Editing a minibinder against an Anaerotignum anti-sigma factor antagonist

The target was an anti-sigma factor antagonist from Anaerotignum, or possibly one domain of it.

Target sequence: MELKFLKRNRTLIIKIDGEIDHHTCEVLRGETDRAFEKMGGKNIIFRMGGVSFMDSSGIGAIIGRYKNIQRLGGRIAVAEANERVEQIFRLSAMQSLIPSFPNIDLALEYVEGGKN

Starting binder sequence: MDAEDEVDDIIFAFLILRRIAAEAKNSEAREIFEKLAGEFREKLDKALEELNKSGGKYVDKELVEELREIDYEAFKEIIEAISQ

Modelled complex:
């Protein structure tokens, strides 16, 4: 699993490549929290075009970030998930908490365009 | 991550898997989940006992890893079953 971090305006964009599972989810949590503290911001976008697989621990790690961001009054979204990952999101009901968008521009519009 | 958070994460992961198995409306996925849930529950009960006895301070790391592996293997099998 590889992570790249970019900041756009008030949004931290996290590009994830590989698998998000119980072997990798602790690194995802730790690196995301560290990047958020260092780079700042209010919102998070997980850019998931390179994500090939997610398990329950991976989903939990993403939902855990939702709880943290919501507490700060920010928004979180997923972008560019493939069909398999989208199916997992639907079946897990993750999409009721964290919307998924086909591209980064729509995700940015959502997280930055909020009425808060 | 402290011991309480690790056990909470494992419980949450199990609940996610349960939802996926139920929402798939797929008998093979449900059978896979039920087959592994017994072993998972037994180990989880042990982990919860350790956590309770230690006031939330201690859980065996190998037990946590076993629980995560059970969940991972079941998840993989369930996703394969619903993808056919």
């Amino acid at each position: 699993m590889e992570l790249k971090f970019l900041k756009r305006n008030r949004t931290l964009i996290i590009k994830i490549d590989g698998e998000i599972d119980h072997h990798t989810c602790e690194v995802l949590r730790g690196e995301t929290d560290r990047a958020f503290e260092k780079m700042g911001g209010k919102n998070i976008i997980f850019r998931m075009g390179g994500v090939s697989f997610m398990d329950s621990s991976g989903i939990g790690a993403i939902i855990g970030r939702y709880k943290n961001i919501q507490r700060l009054g920010g928004r979180i979204a997923v972008a560019e998930a493939n069909e398999r990952v989208e199916q997992i999101f639907r079946l897990s009901a993750m999409q009721s908490l964290i919307p998924s968008f086909p591209n980064i521009d729509l995700a940015l519009e959502y997280v930055e365009g909020g009425k808060n | 991550m402290d011991a309480e958070d690790e056990v909470d994460d494992i419980i949450f992961a199990f609940l996610i898997l349960r939802r996926i198995a139920a929402e798939a409306k797929n008998s093979e996925a449900r059978e896979i989940f039920e087959k592994l849930a017994g072993e998972f529950r037994e180990k989880l009960d042990k982990a919860l006992e350790e956590l309770n006895k230690s006031g939330g301070k201690y859980v065996d790391k190998e037990l946590v890893e076993e629980l995560r592996e059970i969940d991972y293997e079941a998840f993989k099998e369930i996703i394969e079953a619903i993808s056919q």

All structures and binding outcomes described here were computed, and none was measured.

Round 1. The starting binder, serving as the reference, received p.Phe75Tyr and p.Ile82Lys in helix 3. Phe75 had rested against the target's Phe53, Met54, Asp55, Ser56 and Ile88, while Ile82 had grazed its Gln87 and Leu91. Computed binding went down sharply, and the edits were dropped. The variant could not be placed reliably on the target. Both edits brought polar groups toward hydrophobic side chains, where shedding water may have been costly.

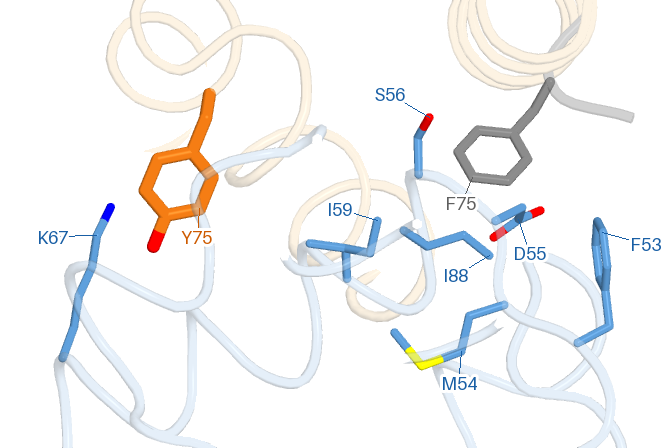
The p.Phe75Tyr edit, overlaid on the reference pose near target Phe53, Met54, Asp55, Ser56 and Ile88, with the old side chain gray, the new one orange and target residues blue. These views use one predicted model apiece and draw its polar contacts as dashes; the text counts only contacts that most of the models share.

Round 2. The edits were p.Ile16Ala in helix 1 and p.Lys61Arg in helix 3. Ile16 had touched the target's Ser56 and Ile59; Lys61 had no lasting partner. The variant was predicted to bind more tightly and became the reference. Ala16 still met Ile59, and Arg61 remained unengaged. The binder's Asp9 gained target Gly60 and a salt bridge to Arg65, and its Phe12 reached Gly64, although a hydrogen bond to target His22 disappeared. The smaller alanine may have let helix 1 settle closer, but neither edit was tested alone.

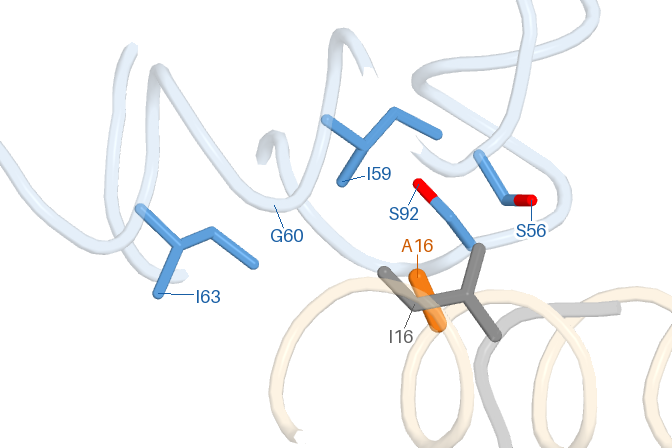
The p.Ile16Ala edit beside target Ser56, Ile59 and Gly60.

Round 3. This round combined p.Arg19Gln in helix 1 with p.Arg68Gly and p.Tyr72Lys in helix 3. On the target, Arg19 had contacted Ser92, Arg68 had brushed His22, Cys25 and Ser57, and Tyr72 had leaned on His22. The set was expected to reduce affinity greatly and was discarded. No dependable pose emerged. Glycine tends to destabilize helices, which offered one explanation among several.

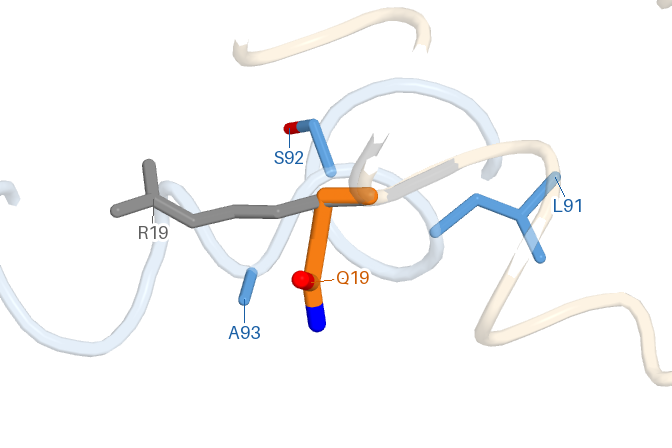
The p.Arg19Gln edit near target Leu91, Ser92 and Ala93.

Round 4. The edits p.Met1Ser and p.Asp9Glu altered the N-terminal loop and helix 1. Met1 had skimmed the target's Arg29, while Asp9 had formed salt bridges with Arg29 and Arg65 and touched Gly60. Predicted to bind much more weakly, the variant was set aside. Ser1 had no steady partner, and Glu9 kept the salt bridges and added target Ala61. Elsewhere, binder Asp71 lost its hydrogen bond to target Ser56, and binder Arg68 approached the like-charged Arg29. The longer acid may have shifted the binder despite conserving the charge.

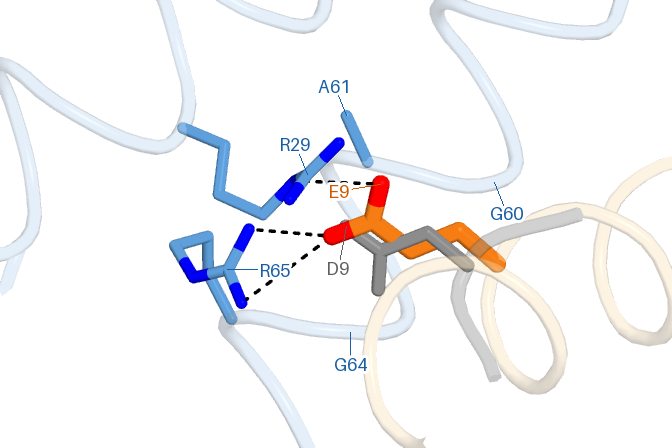
The p.Asp9Glu edit among target Arg29, Gly60, Ala61 and Arg65.

Round 5. A single edit, p.Phe12Tyr, added a hydroxyl to the helix 1 ring that had lain across the target's Gly60, Ile63, Gly64 and Lys67. It was predicted to be very harmful and was not retained. The complex had no trustworthy arrangement, so contacts could not explain the loss. The result showed only that this particular background accommodated tyrosine poorly.

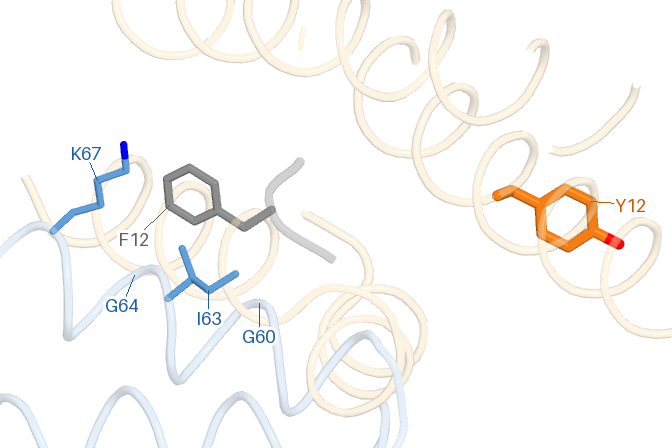
The p.Phe12Tyr edit, overlaid on the reference pose beside target Gly60, Ile63, Gly64 and Lys67.

Round 6. Here p.Asp9Leu and p.Phe75Met accompanied p.Phe12Tyr. Asp9 had paired with the target's Arg29 and Arg65, Phe12 had covered the stretch from Gly60 to Lys67, and Phe75 had met Phe53, Asp55, Ser56 and Ile88. Computed binding fell steeply, leaving the reference unchanged. The pose was uncertain. Leucine could not form salt bridges and methionine lacked a flat ring, but p.Phe12Tyr alone had already caused a large predicted loss.

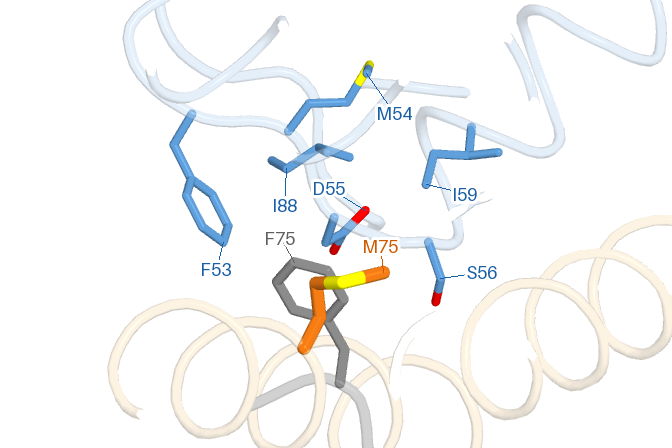
The p.Phe75Met edit near target Phe53, Asp55, Ser56 and Ile88.

Round 7. The edits were p.Asp2Glu, at the start of helix 1, and p.Tyr72Ala. Asp2 had only grazed the target's Arg29, and Tyr72 had rested on its His22. Together they were expected to enhance affinity, and both entered the reference. Glu2 still brushed Arg29 and Ala72 still met His22, while binder Asp9 lost its salt bridge to Arg29. These contacts did not explain the gain, though the ring at position 72 appeared dispensable. Both new residues also generally favor helices more than those they replaced.

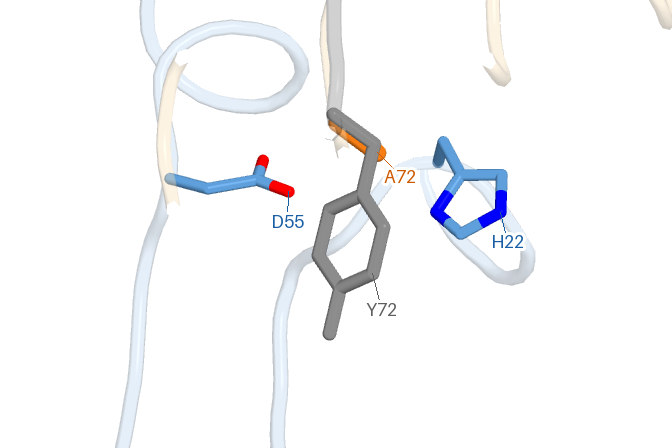
The p.Tyr72Ala edit beside target His22 and Asp55.

Round 8. The binder received p.Leu17Phe and p.Arg19Glu in helix 1 and p.Ile79Thr in helix 3. Leu17 and Ile79 had lightly touched the target's Ser56 and Ile88, respectively, and Arg19 had contacted its Ser92. The combination was predicted to be strongly harmful and was abandoned. Without a credible pose, added bulk, charge reversal and loss of hydrophobic surface all remained possible causes.

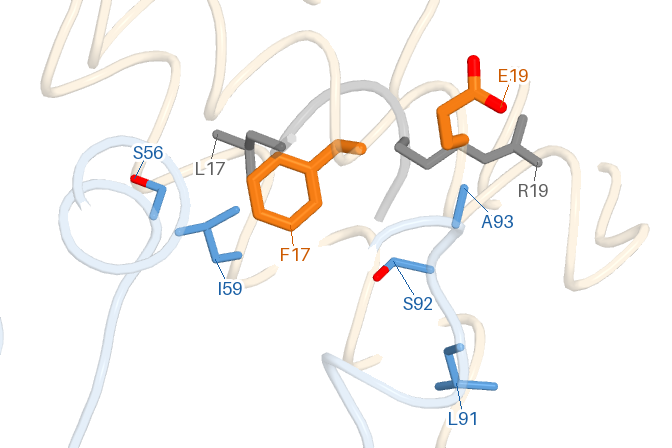
The p.Arg19Glu and p.Leu17Phe edits near target Ser56, Leu91 and Ser92.

Round 9. Helix 1 was changed by p.Phe12Leu and p.Glu23Arg. Phe12 had spanned the target's Gly60, Ile63, Gly64 and Lys67, and Glu23 had lain against its Leu91. The variant was predicted to bind far more weakly, so the reference stood. No reliable complex was obtained. Glycines leave a shallow surface on a helix, which branched leucine may have covered less well than a ring, although the charge reversal could also have contributed.

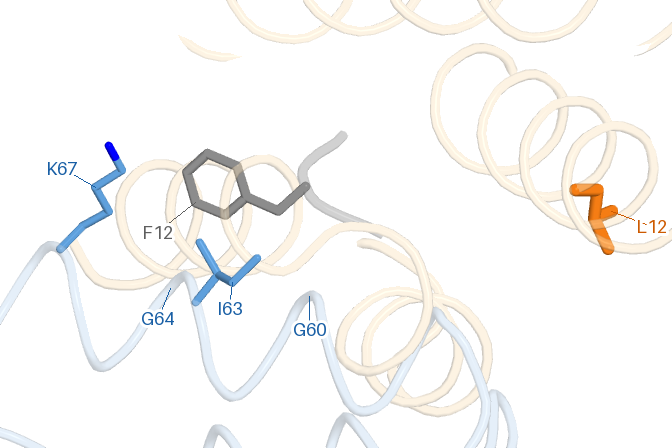
The p.Phe12Leu edit, overlaid on the reference pose beside target Gly60, Ile63, Gly64 and Lys67.

Round 10. The only edit was p.Glu6Ile in helix 1, where Glu6 had pressed against the target's Glu26, acid beside acid. Computed binding went up, and the variant became the reference. Ile6 kept the contact with Glu26, which now also formed a salt bridge with the binder's Arg61. Removing the negative charge probably relieved repulsion and made room for that pairing.

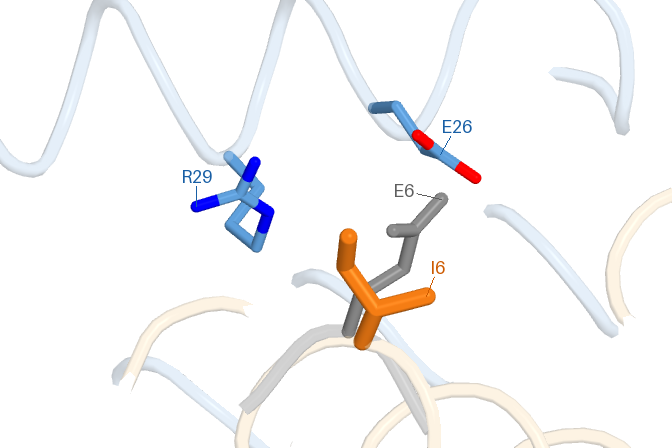
The p.Glu6Ile edit beside target Glu26 and Arg29.

Round 11. This round paired p.Phe12Tyr with p.Asp71Phe in helix 3. Phe12 had covered the target's Gly60, Ile63, Gly64 and Lys67, while Asp71 had hydrogen-bonded to its Ser56. The pair was expected to reduce affinity severely and was rejected. The binder's placement was unresolved. Phenylalanine could not preserve the hydrogen bond, but its effect was inseparable from that of the tyrosine.

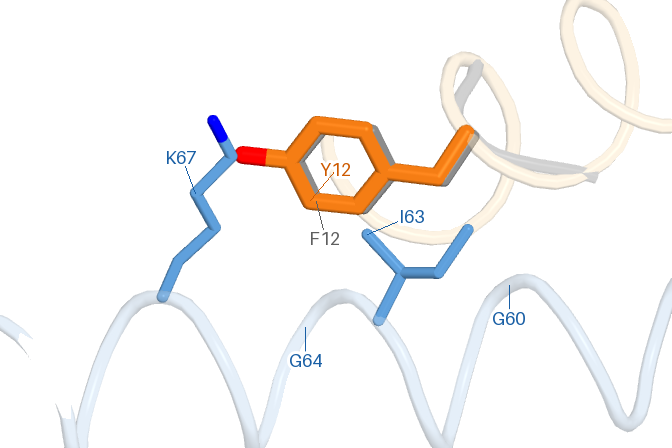
The p.Phe12Tyr edit near target Gly60, Ile63, Gly64 and Lys67.

Round 12. Helix 3 received p.Arg61Asn and p.Phe75Asn. Arg61 had paired with the target's Glu26, and Phe75 had nestled against its Phe53, Asp55, Ser56 and Ile88. Computed binding went down by a wide margin, and neither edit was kept. Asn61 found no stable partner. Asn75 hydrogen-bonded to target His22 and Ser56 and touched Asp55, but no longer reached Phe53 or Ile88. The new polar contacts apparently could not repay the loss of hydrophobic packing and the salt bridge.

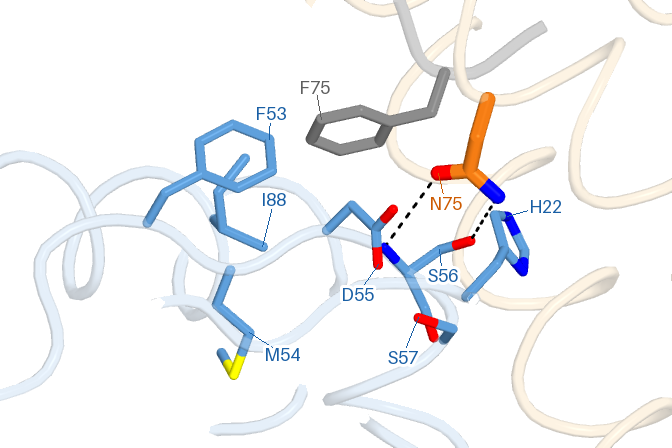
The p.Phe75Asn edit among target His22, Phe53, Asp55, Ser56 and Ile88.

Round 13. The edits p.Leu17Ala, p.Arg19Lys and p.Glu23Leu all lay in helix 1. On the target, Leu17 had skimmed Ser56, Arg19 had contacted Ser92 and Ala93, and Glu23 had met Leu91. Much weaker binding was predicted, and the reference stayed. Ala17 still skimmed Ser56, Lys19 held only Ser92, and Leu23 made glancing contact with Leu91, Ser92 and Ala93. Binder Asp71 also lost its hydrogen bond to Ser56, and binder Phe75 left Phe53, suggesting that the disturbance spread to helix 3.

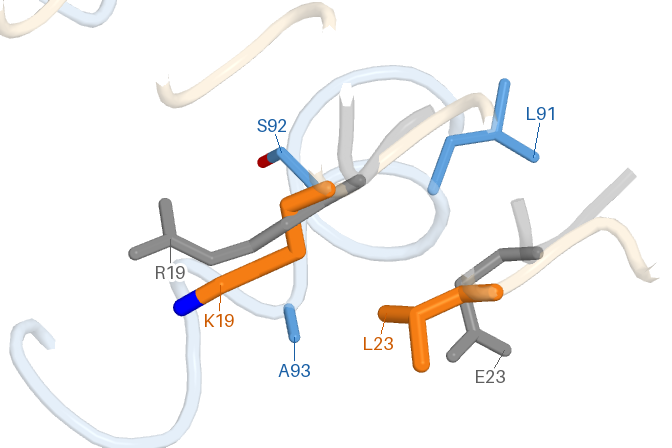
The p.Arg19Lys and p.Glu23Leu edits beside target Leu91, Ser92 and Ala93.

Round 14. Two aromatic positions changed through p.Phe12Val and p.Phe75Tyr. Phe12 had extended from the target's Gly60 to Lys67, and Phe75 had touched its Phe53, Asp55, Ser56 and Ile88. The edits were predicted to be highly harmful and were discarded. Val12 reached only Gly60 and Ile63. Tyr75 retained Phe53 and Asp55 and hydrogen-bonded to the backbone of target Met54, but lost Ser56 and Ile88. Reduced packing at both sites probably outweighed the new bond.

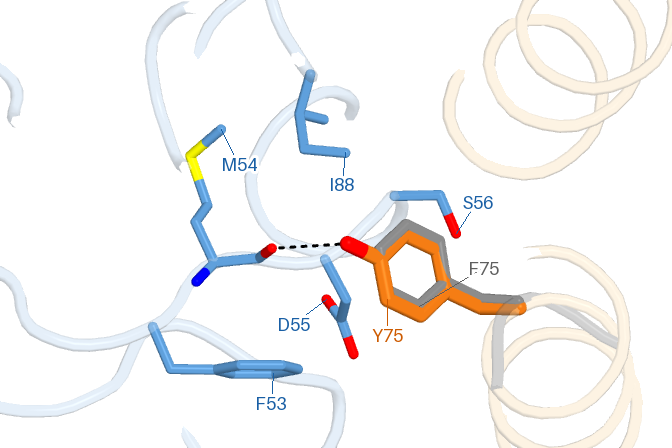
The p.Phe75Tyr edit near target Phe53, Met54, Asp55 and Ile88.

Round 15. The edits were p.Glu2Arg and p.Arg68Leu. In the current reference, Glu2 had a salt bridge with the target's Arg29, while Arg68 had one with its Glu26 and also touched His22 and Cys25. Computed binding went down, and the pair was dropped. Arg2 had no lasting contact, and Leu68 kept only His22. Binder Asp9 regained its bridge to Arg29, apparently too little to offset the lost charge pairings.

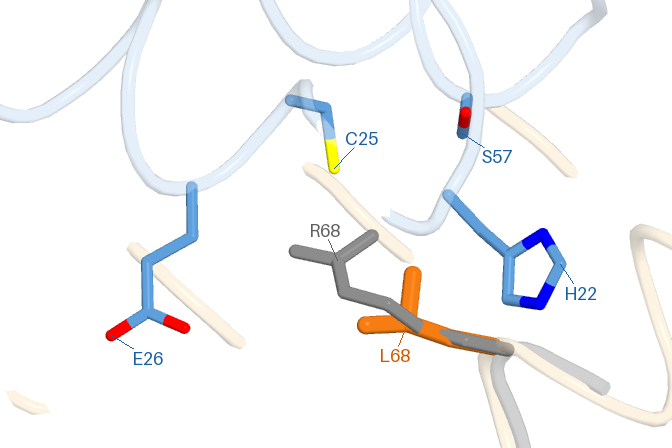
The p.Arg68Leu edit beside target His22, Cys25 and Glu26.

Round 16. This variant carried p.Phe12His and, in helix 3, p.Glu69Gln. Phe12 had lain on the target's Gly60, Ile63, Gly64 and Lys67, whereas Glu69 had just brushed its His22. The edits were expected to reduce affinity and were not adopted. His12 lost Gly64 while keeping the other partners, and Gln69 had no steady contact. The smaller, more polar ring may have covered the surface less effectively.

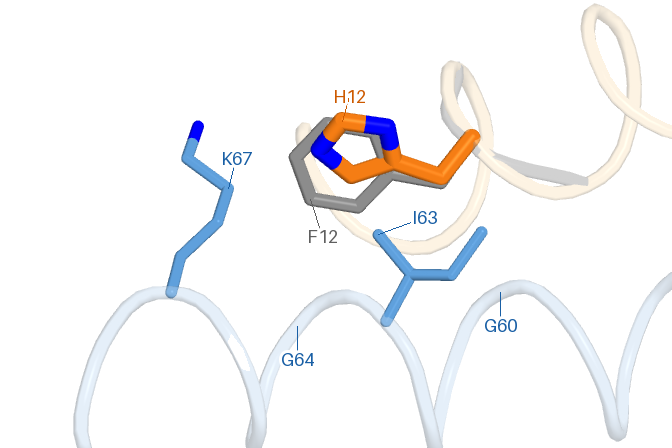
The p.Phe12His edit near target Gly60, Ile63, Gly64 and Lys67.

Round 17. The edits were p.Met1Ser, p.Phe12Tyr and p.Ile79Met. Met1 had no lasting partner, Phe12 had covered the target's Gly60, Ile63, Gly64 and Lys67, and Ile79 had grazed its Ile88. The variant was predicted to bind more tightly and became the reference. Tyr12 preserved the ring's contacts, while Ser1 and Met79 made no steady ones. Binder Glu2 gained packing against target Arg29, as did binder Leu17 against Ser56. Given round 5, tolerance of tyrosine seemed to depend on the surrounding sequence; the contacts did not show why, and no single edit could be credited.

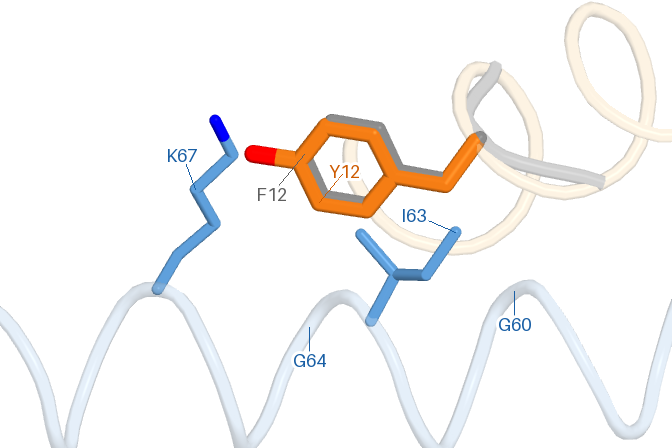
The p.Phe12Tyr edit beside target Gly60, Ile63, Gly64 and Lys67.

Round 18. The binder received p.Ala13Leu and p.Leu17Glu in helix 1, along with p.Arg61Lys. Ala13 had lightly touched the target's Ser56, Ser57 and Gly60, Leu17 had rested on Ser56, and Arg61 had paired with Glu26. Computed binding dropped heavily, and the edits were rejected. No convincing pose was found. Leucine may have crowded the close approach between the helices, or glutamate may have been repelled by the target's nearby Asp55.

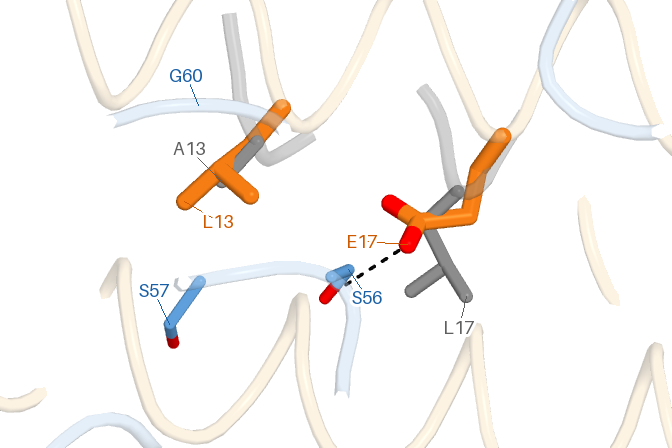
The p.Ala13Leu and p.Leu17Glu edits near target Ser56, Ser57 and Gly60.

The best design was the reference from round 17, carrying p.Met1Ser, p.Asp2Glu, p.Glu6Ile, p.Phe12Tyr, p.Ile16Ala, p.Lys61Arg, p.Tyr72Ala and p.Ile79Met. It was predicted to bind far more tightly than the starting binder, with a confidently modelled interface.

Final binder sequence: SEAEDIVDDIIYAFLALRRIAAEAKNSEAREIFEKLAGEFREKLDKALEELNKSGGKYVDRELVEELREIDAEAFKEIMEAISQ

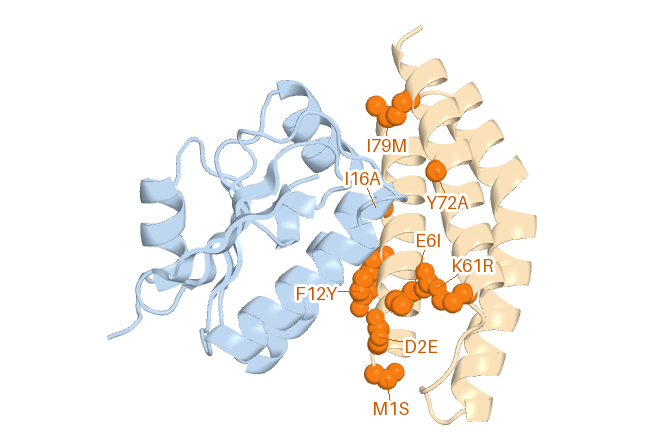
The final complex, with the target pale blue, the binder pale orange and side chains that differ from the start as orange spheres.

The predictions favored two aromatic anchors on the binder: phenylalanine at 75, against target Phe53 and Ile88, and phenylalanine or, in a suitable background, tyrosine at 12, across target Gly60 to Lys67. They favored alanine at binder positions 13, 16 and 72. Around these, they favored Glu2 and Asp9 facing the target's Arg29 and Arg65, Arg61 and Arg68 with uncharged Ile6 facing its Glu26, and Asp71 and Leu17 at its Ser56. Binder Arg19, Ile20 and Glu23 covered the target's Leu91 to Ala93, though Ile20 was never varied.

The predictions disfavored an acid at binder position 6, smaller side chains at 12, any tested replacement of Phe75, Asp9 or Arg19, and loss of the salt bridges or the hydrogen bond to target Ser56. Most of these preferences came from combined edits, so the clearest single lesson was to keep negative charge away from the target's Glu26.